# Nanobody swaps against the flagellar protein FlgN

The target is the flagellar protein FlgN from Erythrobacteraceae.

Target sequence: MSGDNTLADSLRQMLAVLETERQALAALDVDALTLSTRDKDALCVVLGSQGGDGLDPECRTLVAAARQKNEVNRKVRNLLAANVTARLDALTASPGTYADPQAQRI

Starting nanobody, numbered sequentially rather than by an antibody scheme: EVQLLESGGGEVQPGGSLRLSCAASGFTDSRATMSWYRQAPGKQREWVSIILYNGLTYYAESVKGRFTISRDNAKNTLYLQMSSLRAEDTAVYYCARQDVTIILLGPDRRTYWGQGTLVTVKP

Modelled complex:
Amino acid sequence: MSGDNTLADSLRQMLAVLETERQALAALDVDALTLSTRDKDALCVVLGSQGGDGLDPECRTLVAAARQKNEVNRKVRNLLAANVTARLDALTASPGTYADPQAQRI
Amino acid sequence: EVQLLESGGGEVQPGGSLRLSCAASGFTDSRATMSWYRQAPGKQREWVSIILYNGLTYYAESVKGRFTISRDNAKNTLYLQMSSLRAEDTAVYYCARQDVTIILLGPDRRTYWGQGTLVTVKP
């Protein structure tokens, strides 16, 4: 009854949260990113508690979709951060002052 | 100074009920994901329940249908209504809050814990 939070339901909610994150990234909406990140973290806890032996085919499909969407969002976030860094580097570029390539990662 | 303070623990007979409270103070952002964890003697801390910012609630399978998480934003207080208590529910119950700050589009995370409140279900 009130326990209808199946693994499949939680994975579908994770997909919805990942879509919200994607939209927040596209809009550069930091407030929406903060809220979606909090919900994503919470659903990771829920999913960790719901793990069982073997996944049925629907859950396998949902996990694969969530992993793919999360990876896309991660790459977009990294690209946006690198763009900001490159713009700052261009503004501060002086002969002989480029930073160590490994410094100041997000 | 930020603080999470649990209360409402105690001894109860099997089948009984308790309501736990967690008063939050000192936090500047009230829009938080809040959760309950528990730790029985000699066991790992385990997740019990969580309430998302959007109000959705989730429960560990072992407590579904018996426990209800809720919060009162006006009082900055998180609740866990426990019913149909069993011996295996005996544990120290902890309130937790996870904060996230976005820095250069990436998250910086911090978790706050209360000191815990003991629930004992007697045989």

All structures and binding effects described here are computed predictions, not measurements.

## Step 1: A32F, L52Y, Y58I

In the starting nanobody, the first template, Ala32 grazes the target's Arg38. Binder Leu52 rests on FlgN's Asp39, Ala42 and Leu43, and binder Tyr58 on its Asn5, Leu43 and Val46. With A32F, L52Y and Y58I, predicted binding is reduced, and the template stays. The variant has no reliable placement, so its contacts are unknown. The added rings may crowd the target helix, or the lost ring may be missed.

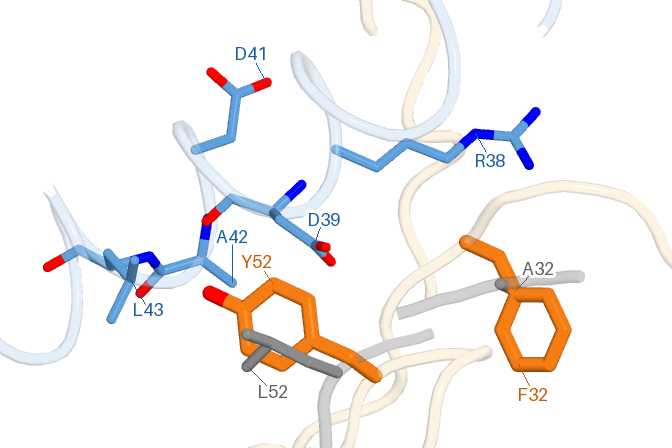
L52Y and A32F overlaid on the template's pose, with old side chains gray, new ones orange, and target residues, including Arg38, Asp39 and Ala42, blue. Only one of the repeated predictions is pictured each time, with dashes for its possible hydrogen bonds; the text goes by what most predictions agree on, which may be fewer bonds.

## Step 2: D29S, V100N, I102V

These swaps replace Asp29, which forms a salt bridge with target Arg38; Val100, which lies against target Thr37 and Arg38; and Ile102, which covers target Val30, Leu33 and Thr34. The variant comes out far behind in the prediction. Its pose is uncertain, but giving up a charge pair and nonpolar surface together is a plausible cause.

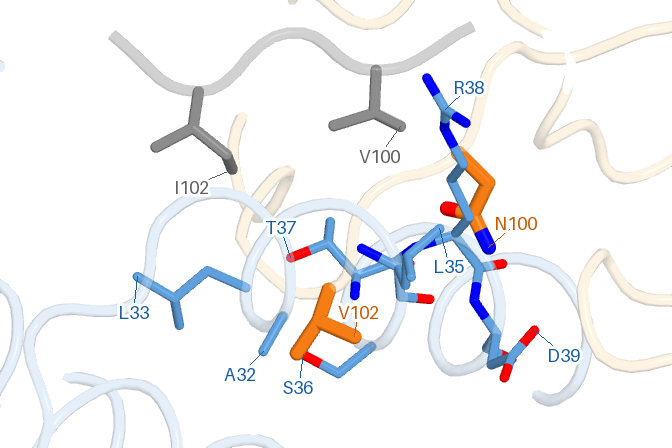
I102V and V100N overlaid on the template's pose, near target Leu33, Thr37 and Arg38.

## Step 3: Y53W, Y58M, I102L

Binder Tyr53 leans on target Leu35, while Tyr58 and Ile102 cover the patches around target Leu43 and Leu33, respectively. Swapping in tryptophan, methionine and leucine gives a poorer predicted binder. No dependable pose emerges. All the replacements are hydrophobic, which suggests that shape matters as well as oiliness.

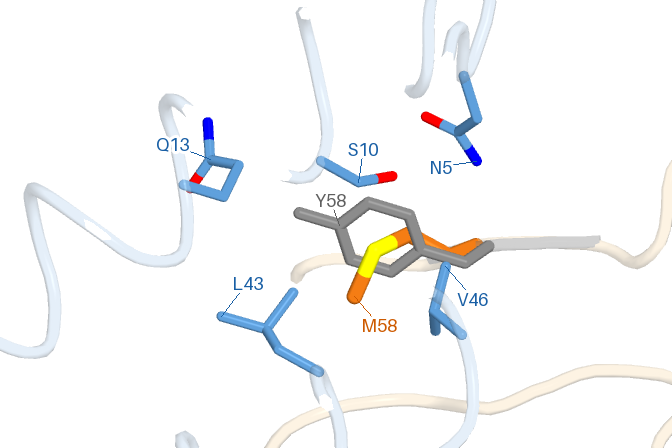
Y58M beside target Asn5, Leu43 and Val46.

## Step 4: R31E, Y58L, L105Q

Binder Arg31, in CDR1, pairs with target Asp31 and touches target Leu35. In CDR3, Leu105 meets target Leu80 and has a backbone hydrogen bond to target Arg77. Changing both, along with Tyr58, is predicted to destabilize the complex greatly. The new contacts are unresolved, though a glutamate facing the target's Asp31 would probably turn attraction into repulsion.

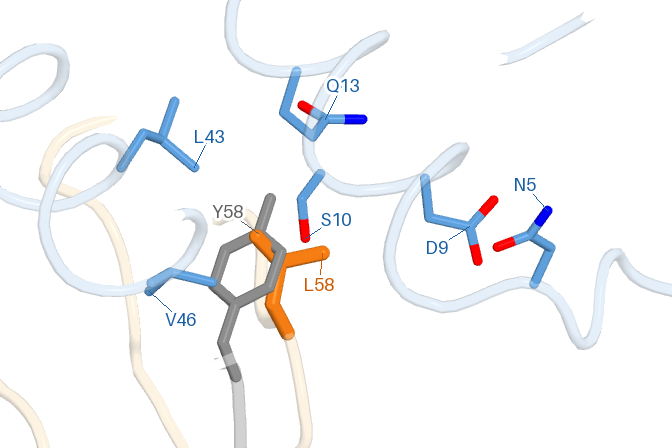
Y58L with target Asn5, Gln13, Leu43 and Val46.

## Step 5: I50P, L52F, N54T

All three swaps fall in CDR2, where Ile50 and Leu52 sit against target Ala42, and Asn54 brushes target Gln13 and Asp39. Predicted binding is much weaker. The variant cannot be placed with confidence. Proline removes a backbone hydrogen-bond donor and may distort the strand, while phenylalanine may be too bulky here.

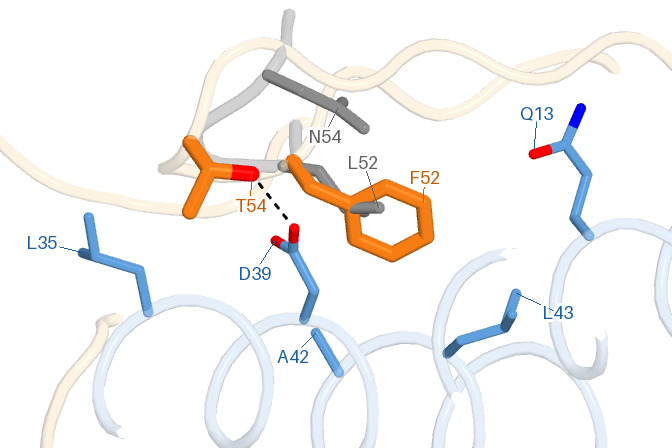
L52F and N54T near target Gln13, Asp39, Ala42 and Leu43.

## Step 6: T33D, L56Y, Q98T

Binder Thr33 lightly touches FlgN's Arg38, Asp39 and Ala42. Leu56 rests on target Gln13, and Gln98 just reaches target Asp41. Replacing them with aspartate, tyrosine and threonine reduces predicted binding. No clear pose supports an explanation, although a new negative charge near target Asp39 could be unfavorable.

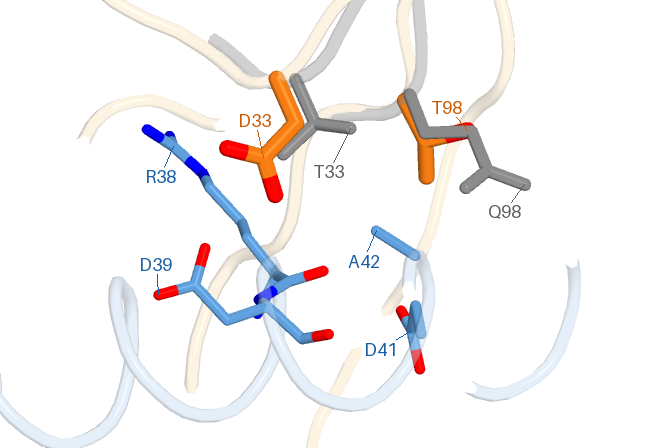
T33D and Q98T facing target Arg38, Asp39, Asp41 and Ala42.

## Step 7: Y53I, T57I, G106D

This step changes Tyr53, the binder ring on target Leu35, plus Thr57 and Gly106, which skim target Asn5 and Arg77, respectively. The result is a much poorer predicted binder. Its placement is unsettled. Aspartate near the target's Arg77 might look attractive, but any such benefit fails to carry the combination.

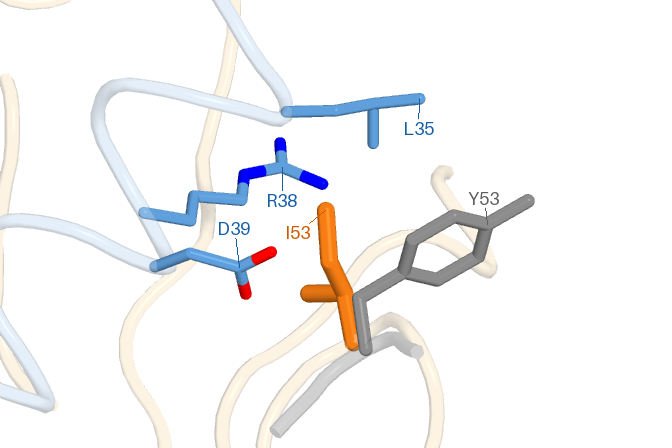
Y53I overlaid on the template's pose, near target Leu35, Arg38 and Asp39.

## Step 8: Y53F, I103E, R109N

Binder Arg109 lies against target Asp41 and forms a salt bridge with it. It is swapped together with Tyr53 and with Ile103, which has no lasting target contact. Predicted binding is greatly reduced, and no trustworthy pose remains. The missing salt bridge is a likelier cause than the missing tyrosine hydroxyl, though the swaps are not separated.

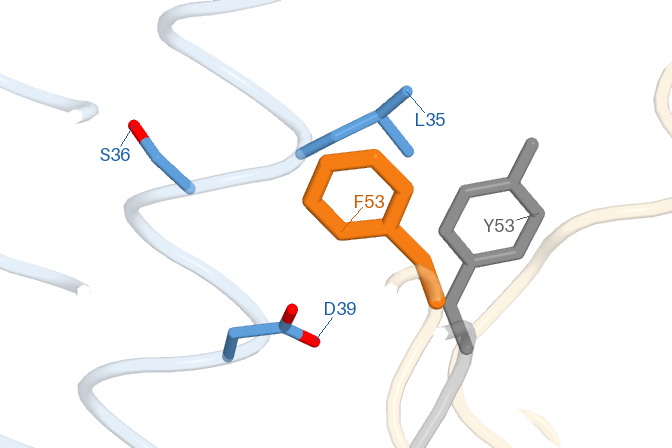
Y53F beside target Leu35, Ser36 and Asp39.

## Step 9: R31M, V100D, G106N

Methionine replaces the binder arginine paired with target Asp31, aspartate replaces the valine on target Thr37 and Arg38, and asparagine replaces the glycine near target Arg77. In the prediction, this variant falls far behind the template. Its contacts cannot be assigned. Removing a positive charge and adding a negative one may suit this aspartate-bearing helix poorly.

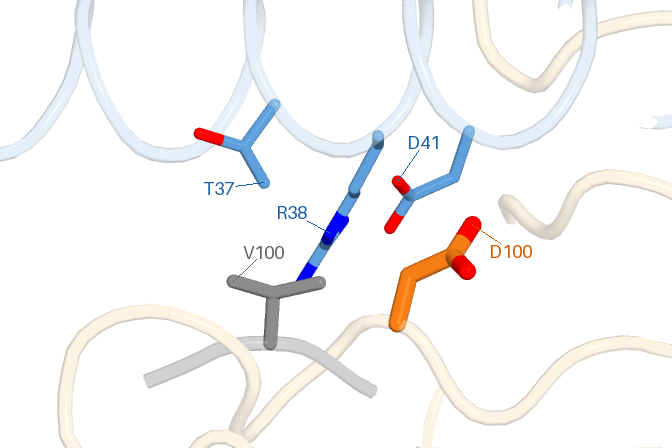
V100D among target Thr37, Arg38 and Asp41.

## Step 10: Y58G

Y58G alone removes the binder side chain that spans target Asn5, Leu43 and Val46. Predicted binding is weaker, so the starting design remains the template. The pose becomes uncertain. This loss can be traced to position 58, probably through lost packing or added backbone flexibility. A useful ring would also fit the earlier combinations carrying isoleucine, methionine or leucine here.

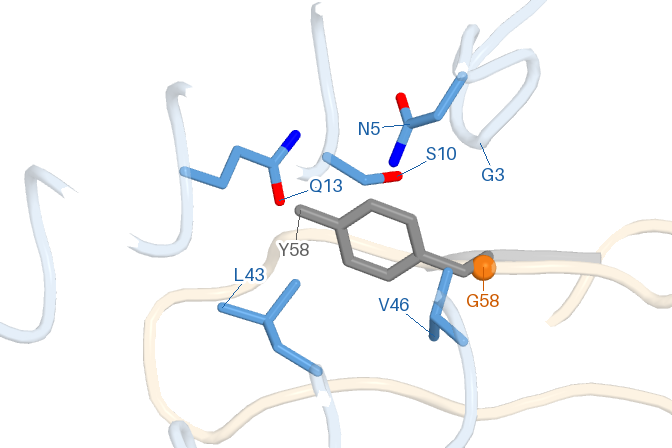
Y58G opposite target Asn5, Leu43 and Val46.

## Step 11: V100T, L104G, G106K

In CDR3, Val100 rests on target Thr37 and Arg38, with a backbone hydrogen bond to the latter. Leu104 grazes target Ala81 and Val84, and Gly106 grazes target Arg77. With the three swaps, predicted binding is improved, and this variant becomes the template.

Thr100 keeps the packing on target Thr37 and the backbone bond, Gly104 only brushes target Ala81, and Lys106 settles against that alanine. Threonine preserves valine's branched shape, unlike the asparagine and aspartate tried earlier, and lysine offers a long stem for packing. Either could help, but no swap is isolated.

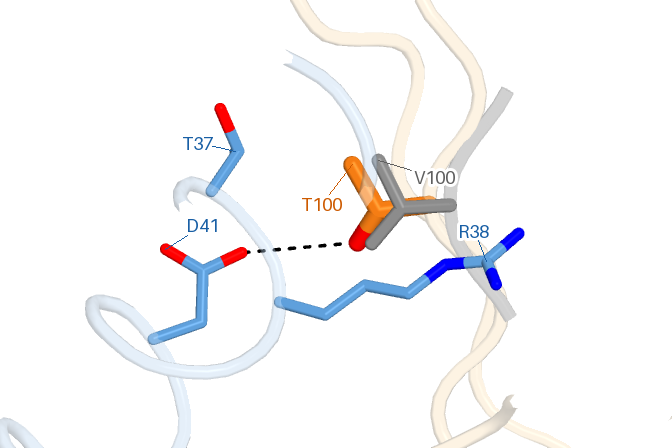
V100T next to target Thr37, Arg38 and Asp41.

## Step 12: N54S

N54S shortens a CDR2 side chain that makes only glancing contact with target Gln13 and Asp39. The swap is predicted to stabilize the complex and is carried forward. Ser54 has no persistent target contact, while binder Pro107, in another loop, now meets target Thr37. A smaller residue may ease the fit at the rim, but the contacts do not clearly explain the gain.

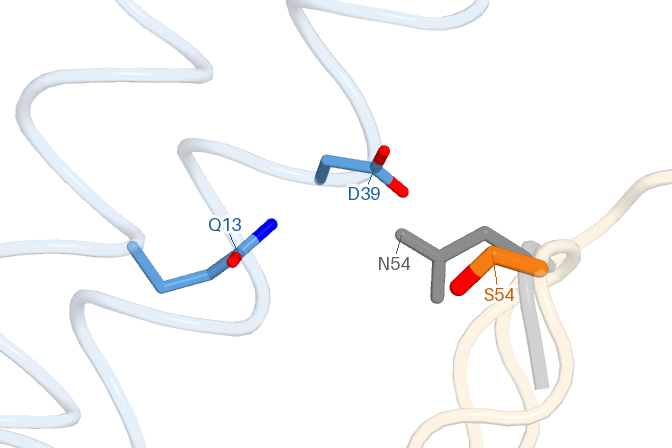
N54S near target Gln13 and Asp39.

## Step 13: Q98S, L105Y, D108V

In the current template, Gln98 hydrogen-bonds to target Asp41, Leu105 lies on target Leu80 and Ala81, and Asp108 has no regular partner on FlgN. The variant with Q98S, L105Y and D108V comes out ahead in the prediction and becomes the template.

Tyr105 keeps leucine's partners and also reaches target Val30, Leu33 and Val84, bridging two helices. Ser98 and Val108 make no steady target contact. Binder Lys106 regains its packing on target Ala81, while Pro107 leaves target Thr37. The ring's broader hydrophobic coverage is the likeliest benefit, though the other swaps may contribute.

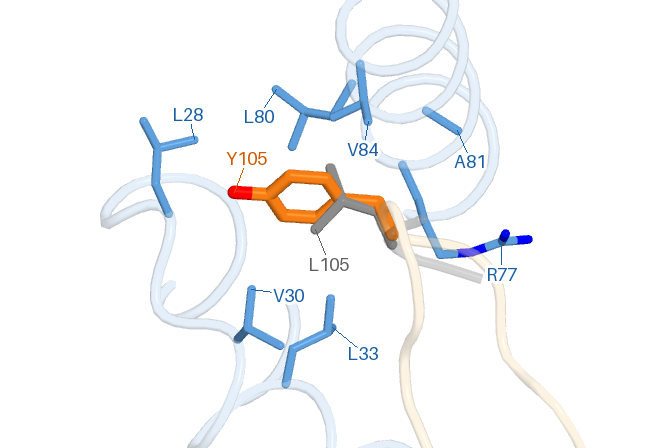
L105Y among target Val30, Leu33, Leu80, Ala81 and Val84.

## Step 14: D29W, L56N, R109H

Binder Asp29 and Arg109 form salt bridges with target Arg38 and Asp41, respectively, and Leu56 leans on target Gln13. Swapping all three makes predicted binding much weaker, and the template is kept.

Trp29 finds no stable partner, Asn56 only skims target Gln13, and His109 holds target Asp41 by a hydrogen bond alone. Binder Tyr53 returns to target Leu35, while Leu52 slips off target Asp39. The lost charge pairs probably dominate, since histidine is shorter than arginine and mostly neutral.

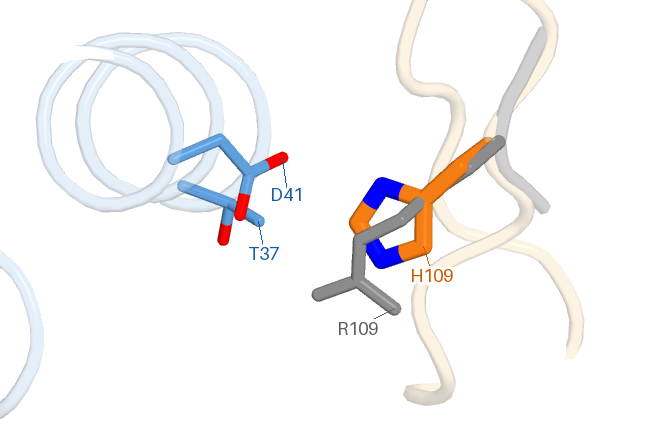
R109H beside target Thr37 and Asp41.

## Step 15: Y105G

Y105G removes the binder ring lying across target Val30, Leu33, Leu80, Ala81 and Val84. This single swap is predicted to destabilize the complex greatly and is dropped.

Gly105 merely brushes target Arg77. Binder Lys106 loses target Ala81, although Tyr53 picks up target Leu35. The step isolates position 105 as important, most likely because its side chain covers the hydrophobic patch between the helices. Glycine may also loosen the loop.

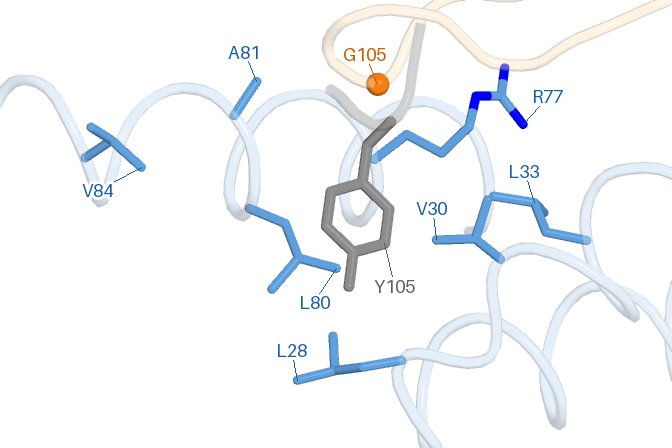
Y105G with target Val30, Leu33, Arg77, Leu80, Ala81 and Val84.

## Step 16: R31Y, D99Y, R109H

Binder Arg31 pairs with target Asp31 but also sits near the like charge of target Arg38. Asp99 has no consistent target contact, and Arg109 pairs with target Asp41. After the swaps, predicted binding is sharply reduced, leaving the template in place.

Tyr31 retains the packing on target Leu35 and the backbone bond to target Arg38, on which Tyr99 now lies. His109 hydrogen-bonds to target Asp41, and binder Tyr53 again meets target Leu35. Extra packing and relief of repulsion apparently cannot make up for the lost salt bridges.

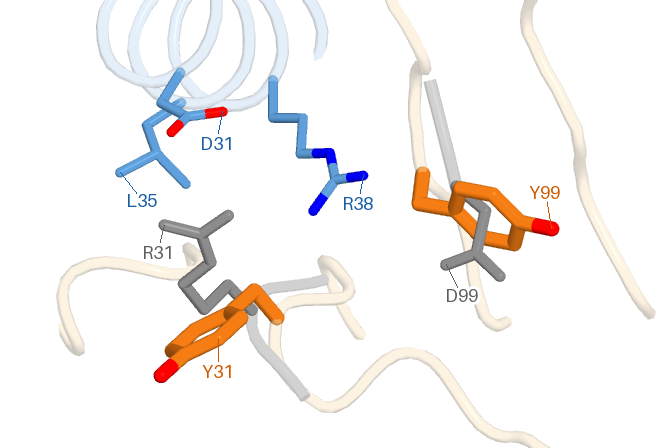
R31Y and D99Y near target Asp31, Leu35 and Arg38.

## Step 17: R31V, T57N, R109T

The binder arginines paired with target Asp31 and Asp41 become short, neutral residues, and Thr57, at the edge of target Asn5, becomes asparagine. This is a far poorer predicted binder, and the swaps are discarded.

Val31 keeps only the backbone bond to target Arg38. Thr109 scarcely reaches target Asp41, and Asn57 grazes target Gly3 and Asn5. Binder Tyr53 gains packing on target Leu35 and a backbone hydrogen bond to target Asp39, while Tyr105 shifts from target Leu33 to Leu28. Lost charge pairing again seems the likely cause.

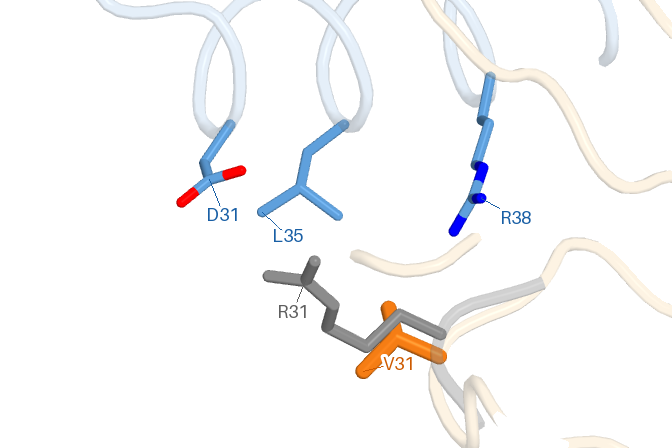
R31V facing target Asp31, Leu35 and Arg38.

## The design carrying N54S, Q98S, V100T, L104G, L105Y, G106K and D108V

The template from step 13 is the best design overall, combining the swaps of steps 11, 12 and 13. Its predicted binding is much stronger than the starting nanobody's, and its interface is modelled with confidence.

Final sequence: EVQLLESGGGEVQPGGSLRLSCAASGFTDSRATMSWYRQAPGKQREWVSIILYSGLTYYAESVKGRFTISRDNAKNTLYLQMSSLRAEDTAVYYCARSDTTIIGYKPVRRTYWGQGTLVTVKP

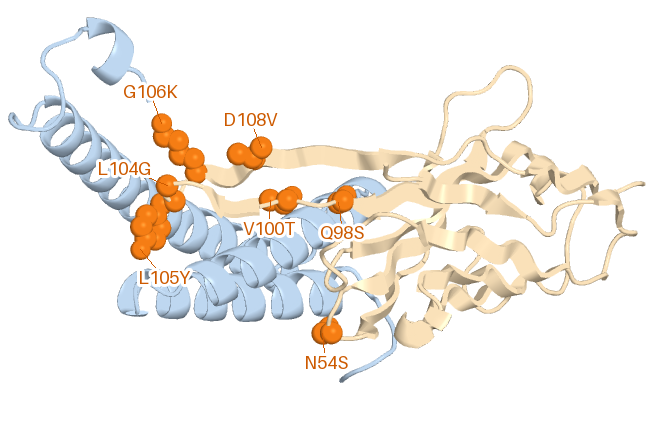
The whole final complex, with FlgN pale blue, the nanobody pale orange, and side chains that differ from the start as orange spheres.

## What FlgN wants from a binder

The predictions favor broad hydrophobic coverage of the patch formed by target Val30, Leu33, Leu80, Ala81 and Val84. Binder Tyr105 spans it, with Ile102 alongside. They also favor keeping binder Tyr58 over target Leu43 and Val46. Single swaps to glycine support both rings, with the larger predicted loss at position 105. Binder Trp47, Ile50 and Leu52 add nonpolar packing along the target helix from Asp39 to Ser49, though none is tested alone.

The favored designs also match that helix's charges: binder Arg31 with target Asp31, binder Asp29 with target Arg38, and binder Arg109 with target Asp41. Every variant that removes one of these pairs has much weaker predicted binding, although each carries other swaps too. Binder position 100 appears to suit a small branched residue, and its threonine hydrogen-bonds to target Asp41 in the final model. At the rim, serine is favored over asparagine at binder position 54.

The predictions argue against stripping the rings at binder positions 58 and 105, or trading salt bridges for extra packing. More tentatively, they disfavor proline at position 50, aromatic bulk at 52, and new acidic side chains near the target's aspartates.